Editing an antibody Fv against an RsaL-like HTH protein

The target was an RsaL-like helix-turn-helix (HTH) domain-containing protein from Pseudomonadota. The site centred on a short loop and the helices on either side of it.

Target sequence: MHFENWGNAVKLKIYTGEEVRALRRTLGLNQTEFWAHFQTTQSGGSRYESGREIPDPVQVLLNIALATDAKAAAIFDEFRQFGHPKKRTKTAAGEAA

Starting Fv: VH: QVQLQESGPGLVKPSETLSLTCTVSGFSVDDDFWHWVRQAPGKGLEWLGVIGDDGITTYNTPFTSRLTISVDTSKNQFSLKLSSVTAADTAVYYCARVYDGALEHWGQGTLVTVSS VL: EIVLTQSPDFQSVTPKEKVTITCRASQSVSDRLHWYQQKPDQSPKLLIKHATELASGIPSRFSGSGSGTDFTLTINSLEAEDAATYYCQQNDELVFTFGQGTKLEIK

Backbone model:
Amino acid sequence: MHFENWGNAVKLKIYTGEEVRALRRTLGLNQTEFWAHFQTTQSGGSRYESGREIPDPVQVLLNIALATDAKAAAIFDEFRQFGHPKKRTKTAAGEAA
Amino acid sequence: QVQLQESGPGLVKPSETLSLTCTVSGFSVDDDFWHWVRQAPGKGLEWLGVIGDDGITTYNTPFTSRLTISVDTSKNQFSLKLSSVTAADTAVYYCARVYDGALEHWGQGTLVTVSS
Amino acid sequence: EIVLTQSPDFQSVTPKEKVTITCRASQSVSDRLHWYQQKPDQSPKLLIKHATELASGIPSRFSGSGSGTDFTLTINSLEAEDAATYYCQQNDELVFTFGQGTKLEIK
């Protein structure tokens, strides 16, 4: 699944298991320590790193956790807009008045 | 409480293999990421390499042909072998444990001198 | 390879002064930059992790700032025991690198 259809400001990256393993190594976290941050067991995480498709909800969490502060904030704002819609649409009051 | 202790010969002849062992206590050696760092006399810190919880190693570029890092789970140790040494390999060698990107635990270091 | 360049290489300082040491990365490392203190004949000791987070047991006169390529270690009100060599280290790539070190001496 692609996240390009979500919002208009942020393109989400689809992480491969290989990329996640490489990143985990730079942190020096074992699979249990790392994957617990994503509510994922060591065995589940091991399978993702070995090529099993990472589910979309985990992909969103990986983007928030591993992206720059700016990108993570943008992702957060897209979620907040869904739950707290902007008052971006204005009535045509200026036209009628 | 993680403790790291380097051990091995303090003197190695040129062209031979430098061999060091780090004994780990307080943590299982096969459950984490273990680093070697060295420091030539009067010089800065130089990162050598790492072995991860899957046994996969990464070495600093100048050492890829000479460096081997391995694990012995039965003794809870990890080791460094550096082949074809020269006087330039004289240094204090440290083993270290990374956590979340930072080298949080260090051994006390052991001086290895390469001299005939 | 990510090169870390520290400045200055050496500084002679007076107790109680504020000391600033910089580390510049050759490319962005985000907040994946850590600081170590090393006293003569001792192992390095972690001071600051993730650019700004004080490590456990480290006095509050030490602080870190920065993100991306430019980082600063600050010692507010230097004490004599702070005479040491200081190193930055990055983990943005698996090939970790250290800065060349900054030696602080007491006048």

Every verdict on binding here came from a predicted rating of the interface, and the structures too were computed, not measured. Binder residues are marked HC (heavy chain) or LC (light chain), and unmarked residues are the target's. Numbering is sequential along each chain.

In the starting model, HC F33 lay against R25, G28 and L29, while HC D100 and HC G101 made backbone-to-backbone hydrogen bonds with L27. Salt bridges joined HC D53 to R24, HC D54 to R25 and HC R97 to E33.

1. The HC D100->M / HC G101->W / LC E93->H variant was predicted to be detrimental, and was dropped. The two CDR-H3 residues had held the backbone of L27, while LC E93 only grazed T26. The variant could not be placed reliably, so its contacts were unknown. Tryptophan in place of glycine may have crowded that close backbone pairing, but no edit was isolated.

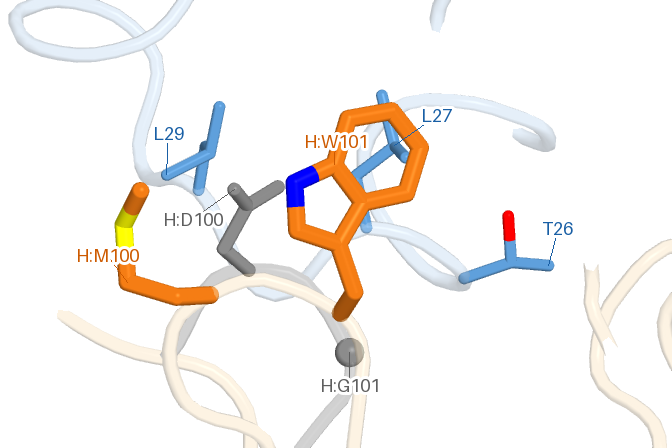
HC G101->W and HC D100->M near T26, L27 and L29, with old side chains gray, new ones orange and target residues blue. Only one of the repeated predictions is pictured each time, with dashes for its possible hydrogen bonds; a bond that most other predictions lack is treated as absent in the text.

2. With HC D32->Y, predicted binding appeared enhanced, and this became the best design so far. The CDR-H1 aspartate had sat close to E33, another negative charge. Tyrosine only brushed N30 and E33, so the gain probably owed more to relieving repulsion than to new packing. HC D54 also picked up a salt bridge with R21.

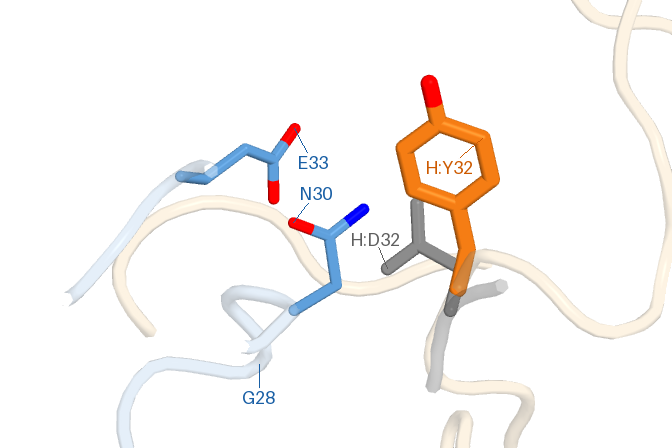
HC D32->Y with target residues G28, N30 and E33.

3. Relative to the best design so far, HC V50->I seemed to disfavor the modelled complex, so valine stayed. Both side chains made only glancing contact with R25 from CDR-H2, and the contacts did not explain why one extra carbon hurt.

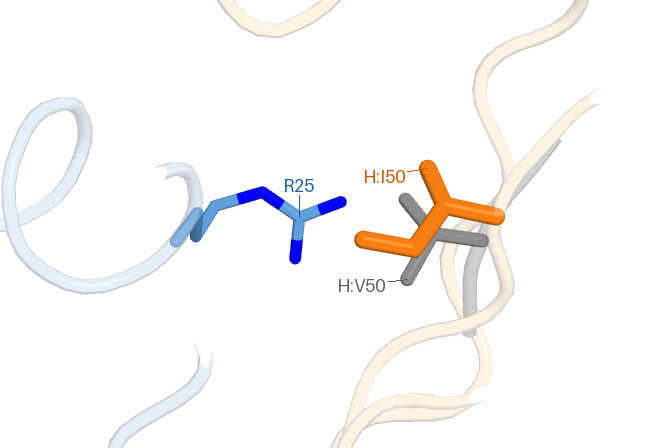
HC V50->I beside target residue R25.

4. Following HC D100->E, predicted binding was sharply reduced, and the edit was discarded. Aspartate had bonded to L27 through its backbone, whereas the glutamate variant had no dependable placement. The charge was the same, which suggested a sensitivity to side-chain shape or loop conformation at this spot in CDR-H3.

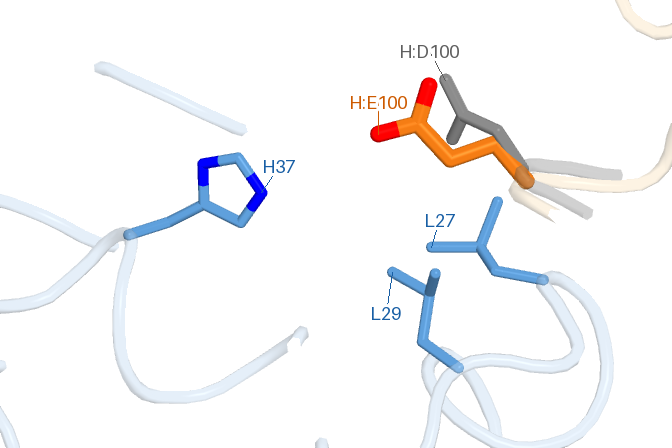
HC D100->E with target residues L27, L29 and H37.

5. HC F33->Y / HC I56->R / HC R97->Y, placed in the best design so far, seemed very unfavorable to predicted binding and was rejected. HC F33 had covered R25, G28 and L29, HC I56 had leaned on R25 and hydrogen-bonded to it through the backbone, and HC R97 had lightly touched E33. No trustworthy complex emerged. An arginine facing R25 could have been repelled, though either other edit might have been responsible.

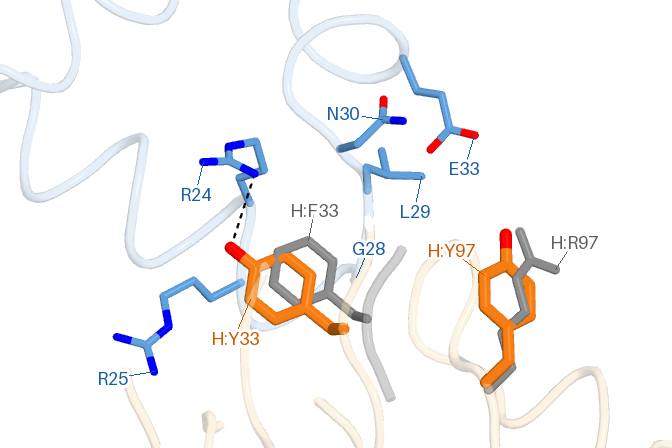
HC F33->Y and HC R97->Y around target residues R25, G28, L29 and E33.

6. Predicted binding after HC D100->Y / LC S30->G: improved, and both edits were carried forward. HC Y100 kept the backbone bond with L27, laid its ring against L29 and hydrogen-bonded to H37. Tyrosine suits such a spot because it offers a flat nonpolar face and a polar tip. LC position 30, in CDR-L1, had no lasting contact before or after, so the tyrosine was the likelier cause, though it was not tested alone.

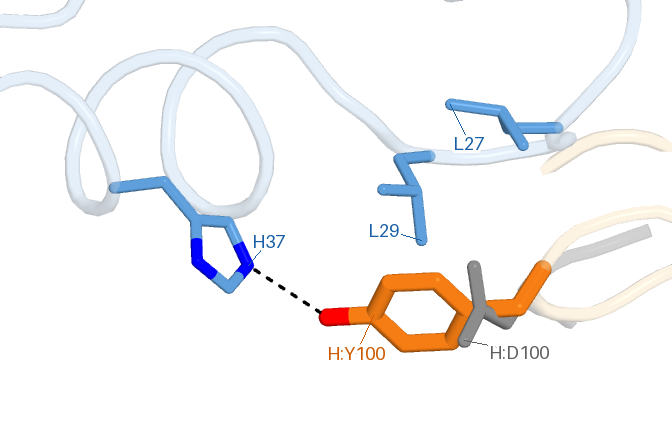
HC D100->Y with target residues L27, L29 and H37.

7. For the HC F33->K / HC I56->D variant, the computed verdict was strongly detrimental, and it was set aside. Two hydrophobic side chains that had rested on R25 became charged, and the model found no convincing way to seat the binder. Lysine near R24 and R25 was a plausible mismatch, but the edits could not be separated.

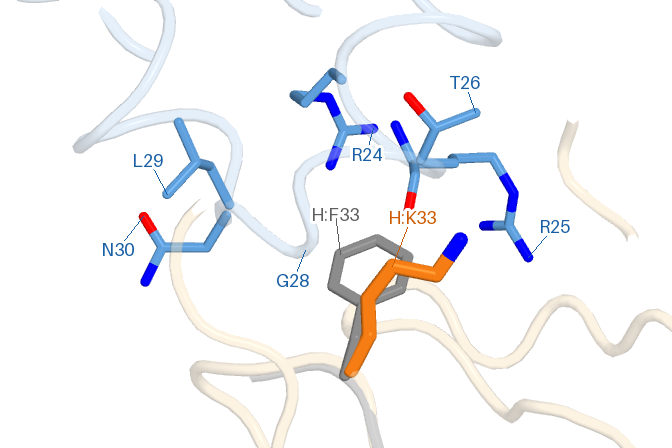
HC F33->K, with the variant laid onto the earlier design's pose, near R24, R25, G28 and L29.

8. In the presence of HC G52->M / HC Y100->V / LC F96->I, modelled binding appeared greatly diminished, and none was kept. HC V100 still met L27 and L29 but lacked the hydrogen bond to H37, and LC I96 lost the phenylalanine's contact with T26. HC M52 pressed against R25, which glycine had hardly reached, while HC I56 and LC L94 lost hold of that arginine. Methionine may have displaced its neighbours. A regained salt bridge from HC R97 to E33 did not make up the difference.

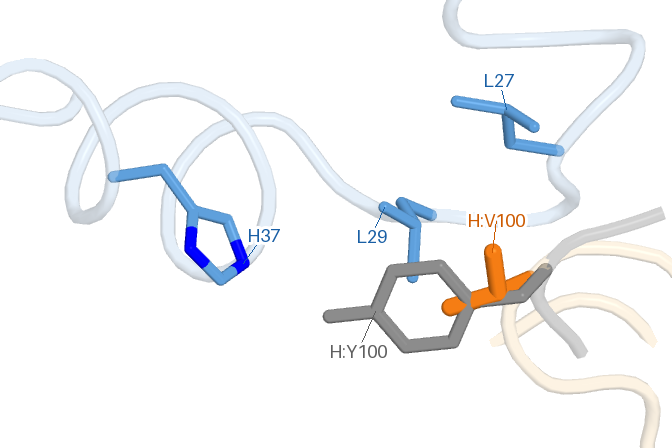
HC Y100->V with target residues L27, L29 and H37.

9. Compared with the best design so far, HC F33->H / HC D53->I was predicted to disfavor complex formation and went no further. Histidine retained the contacts with R25 and G28 but not L29. Isoleucine gave up the aspartate's salt bridge with R24 and its contact with N30, and found nothing steady in return. Either loss could have mattered.

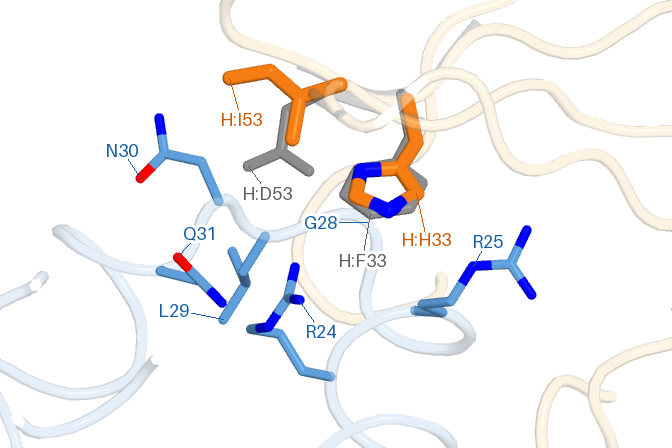
HC F33->H and HC D53->I near target residues R24, R25, G28, L29 and N30.

10. After HC I56->Y / HC Y100->D, computed binding fell steeply, so the pair was dropped. HC Y56 still lay on R25, but without the backbone hydrogen bond. Restoring HC D100 left only the backbone bond to L27 and removed the contacts with L29 and H37, consistent with the ring having been useful there.

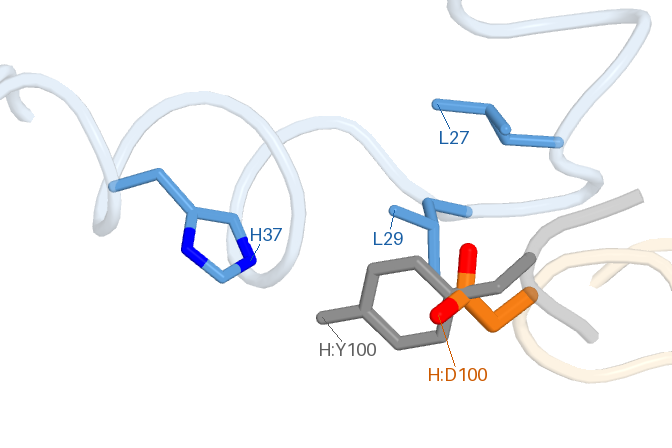
HC Y100->D with target residues L27, L29 and H37.

11. LC N91->S seemed inconsequential for predicted binding, and asparagine was retained. It had made two hydrogen bonds with T26 from CDR-L3, whereas serine merely skimmed that residue. Those bonds apparently added little, as can happen when water is an equally good partner.

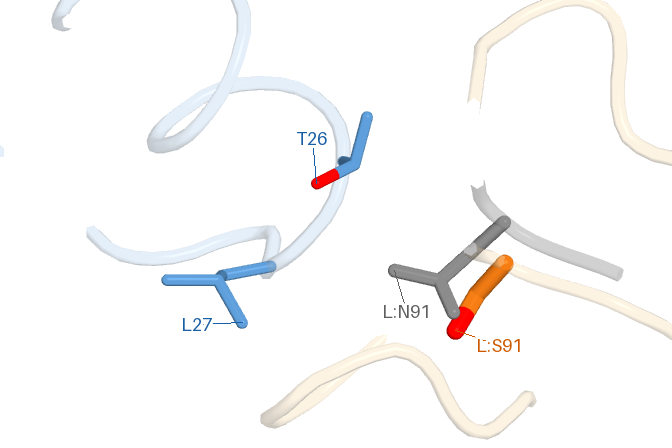
LC N91->S with target residues T26 and L27.

12. Expected binding after HC F33->P / HC H35->F / HC I56->D: improved, making this the best design so far. Proline kept the packing against R25 and G28, though not L29. HC F35 reached T26, where histidine had made no steady contact, and HC D56 traded the isoleucine's contacts for salt bridges with R21 and R25. Elsewhere, HC Y32 settled onto N30, HC V50 onto R25, and HC Y99 hydrogen-bonded to E33. In exchange, HC D53 left N30, HC D54 lost its bridge to R25, and LC N91 lost a bond to T26. HC I56->D had also been in variant 7, so its company evidently mattered. Perhaps compact proline let the nearby phenylalanine approach the target, but no single edit could be credited.

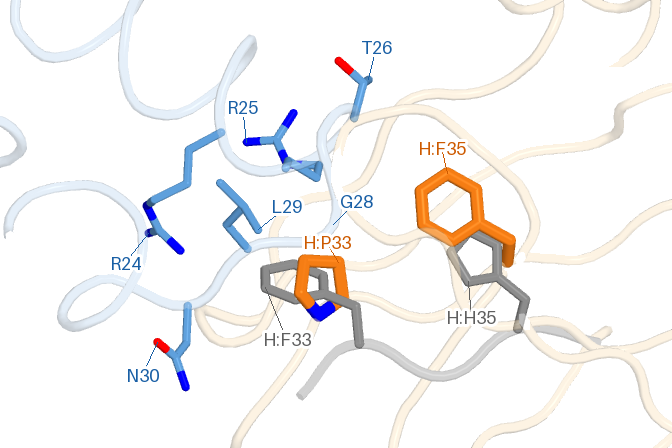
HC F33->P and HC H35->F near target residues R25, T26, G28 and L29.

13. The HC Y32->D / HC P33->I / HC F35->H variant was predicted to be highly detrimental and was discarded. HC Y32 had packed against N30 and E33 and hydrogen-bonded to the latter, and aspartate brought back the like-charge pairing. HC I33 kept G28 but not R25, and HC H35 no longer reached T26. HC V50 and HC D56 also lost their packing and salt bridge with R25, suggesting a wider shift that new contacts from HC D53 to N30 and Q31 did not offset.

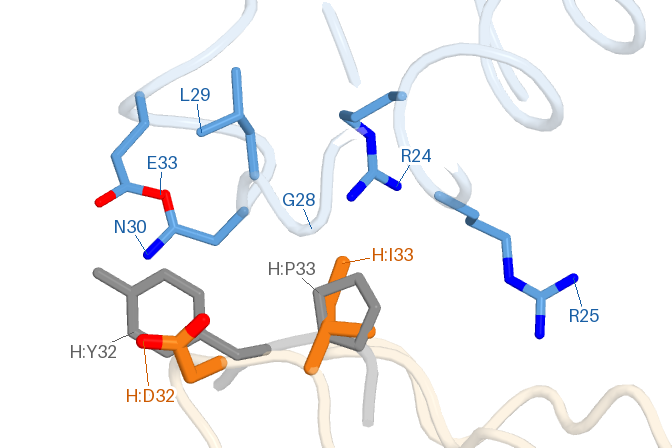
HC P33->I and HC Y32->D near target residues R25, G28, N30 and E33.

14. With HC D31->S / HC F35->L / HC Y99->W, predicted binding appeared much weaker, and the set was rejected. HC S31 turned a faint contact with N30 into a backbone hydrogen bond. However, leucine lost the phenylalanine's contact with T26, and tryptophan, while still covering L29 and E33, lacked the tyrosine's hydrogen bond to E33. Those losses probably outweighed the gain.

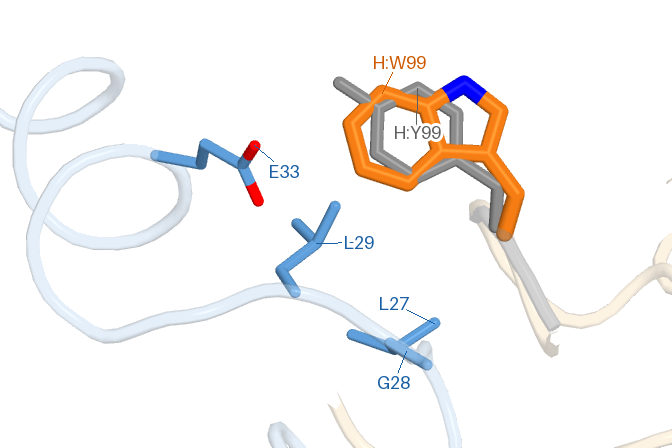
HC Y99->W with target residues L27, G28, L29 and E33.

15. Against the best design so far, HC V50->Y / HC D53->Y seemed to strongly disfavor the modelled complex, and neither was kept. HC Y50 lay on R25 as valine had. HC Y53 exchanged the R24 salt bridge for packing against N30 and Q31 and a hydrogen bond to Q31. Meanwhile, HC Y32 lost N30, HC F35 lost T26 and LC L94 lost L23, as though the added bulk had shifted the binder.

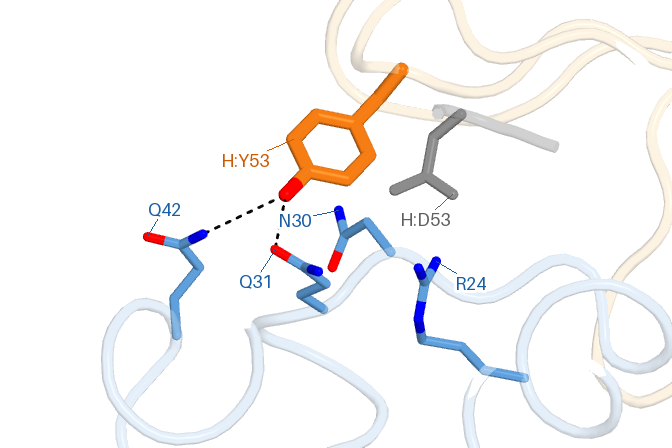
HC D53->Y with target residues R24, N30, Q31 and Q42.

16. Following HC D56->Q, predicted binding was essentially unaltered, so aspartate stayed. Glutamine replaced the salt bridges to R21 and R25 with a backbone hydrogen bond to R25. The charge here therefore looked dispensable, perhaps because surface salt bridges do little more than repay the cost of shedding water.

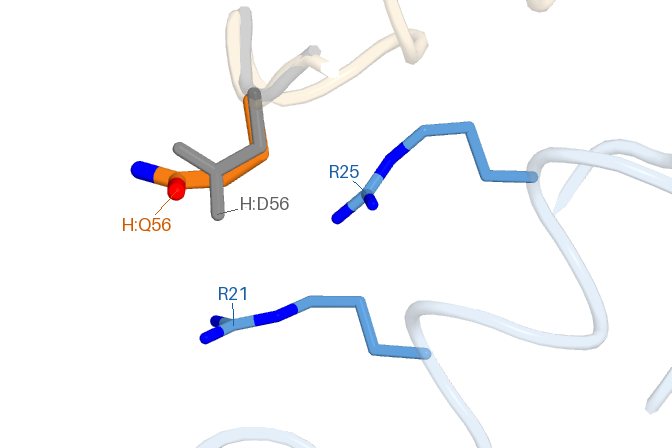
HC D56->Q with target residues R21 and R25.

17. HC Y32->F / HC G52->L / LC N91->S seemed very unfavorable to predicted binding and was not adopted. Phenylalanine still met N30 and E33 but had no hydroxyl to bond with E33. HC L52 packed against R21 and R25, while HC P33 and HC V50 lost R25 and HC F35 moved from T26 to G28. The LC edit swapped a slight touch on L27 for one on T26 and had been neutral in variant 11, so suspicion fell on the HC pair.

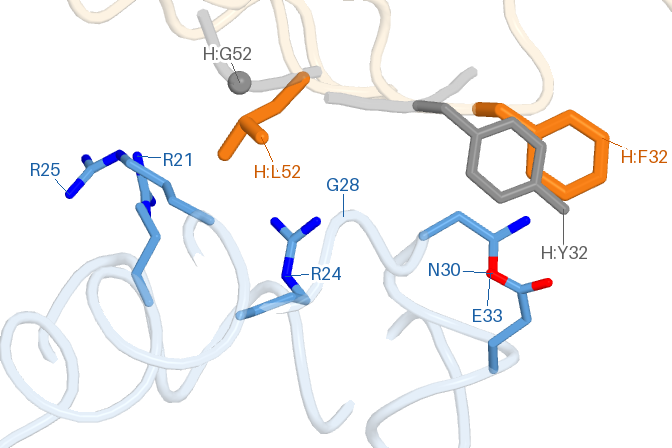
HC Y32->F and HC G52->L near target residues R21, R25, N30 and E33.

The overall best was variant 12, which carried HC D32->Y / HC F33->P / HC H35->F / HC I56->D / HC D100->Y / LC S30->G. It was predicted to bind far better than the start, and its interface was modelled with confidence.

Final Fv: VH: QVQLQESGPGLVKPSETLSLTCTVSGFSVDDYPWFWVRQAPGKGLEWLGVIGDDGDTTYNTPFTSRLTISVDTSKNQFSLKLSSVTAADTAVYYCARVYYGALEHWGQGTLVTVSS VL: EIVLTQSPDFQSVTPKEKVTITCRASQSVGDRLHWYQQKPDQSPKLLIKHATELASGIPSRFSGSGSGTDFTLTINSLEAEDAATYYCQQNDELVFTFGQGTKLEIK

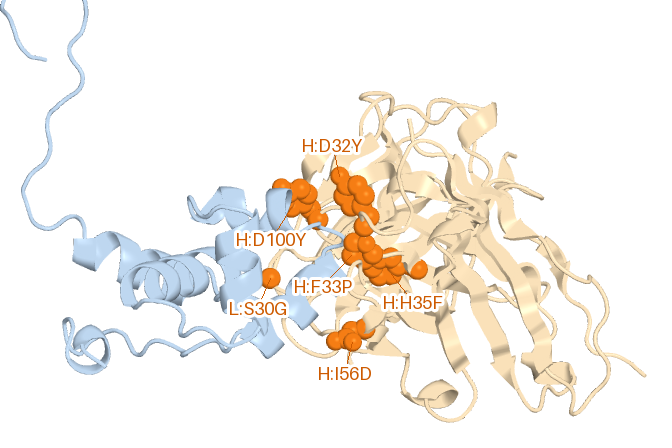
The whole final complex, with the target pale blue, the binder pale orange and side chains that differ from the start as orange spheres.

The predictions favored a binder that held the backbone of L27 through HC Y100 and HC G101 and surrounded the adjoining loop with tyrosines. HC Y32, HC Y99 and HC Y100 combined packing around L29 and N30 with hydrogen bonds to E33 or H37. Around R25, T26 and G28, the preference was for compact residues (HC P33, HC V50 and HC G52) beside the aromatic rings of HC F35 and LC F96. The target's arginines were met by CDR-H2 acids, with HC D53 on R24 and HC D54 on R21, while HC position 56 accepted aspartate or glutamine.

The predictions argued most directly against an acid at HC position 32, glutamate at HC position 100 and isoleucine at HC position 50. On the weaker evidence of combined edits, they also disfavored bulk at HC position 52, positive charges facing R25, giving up the R24 salt bridge, and removing either ring from T26.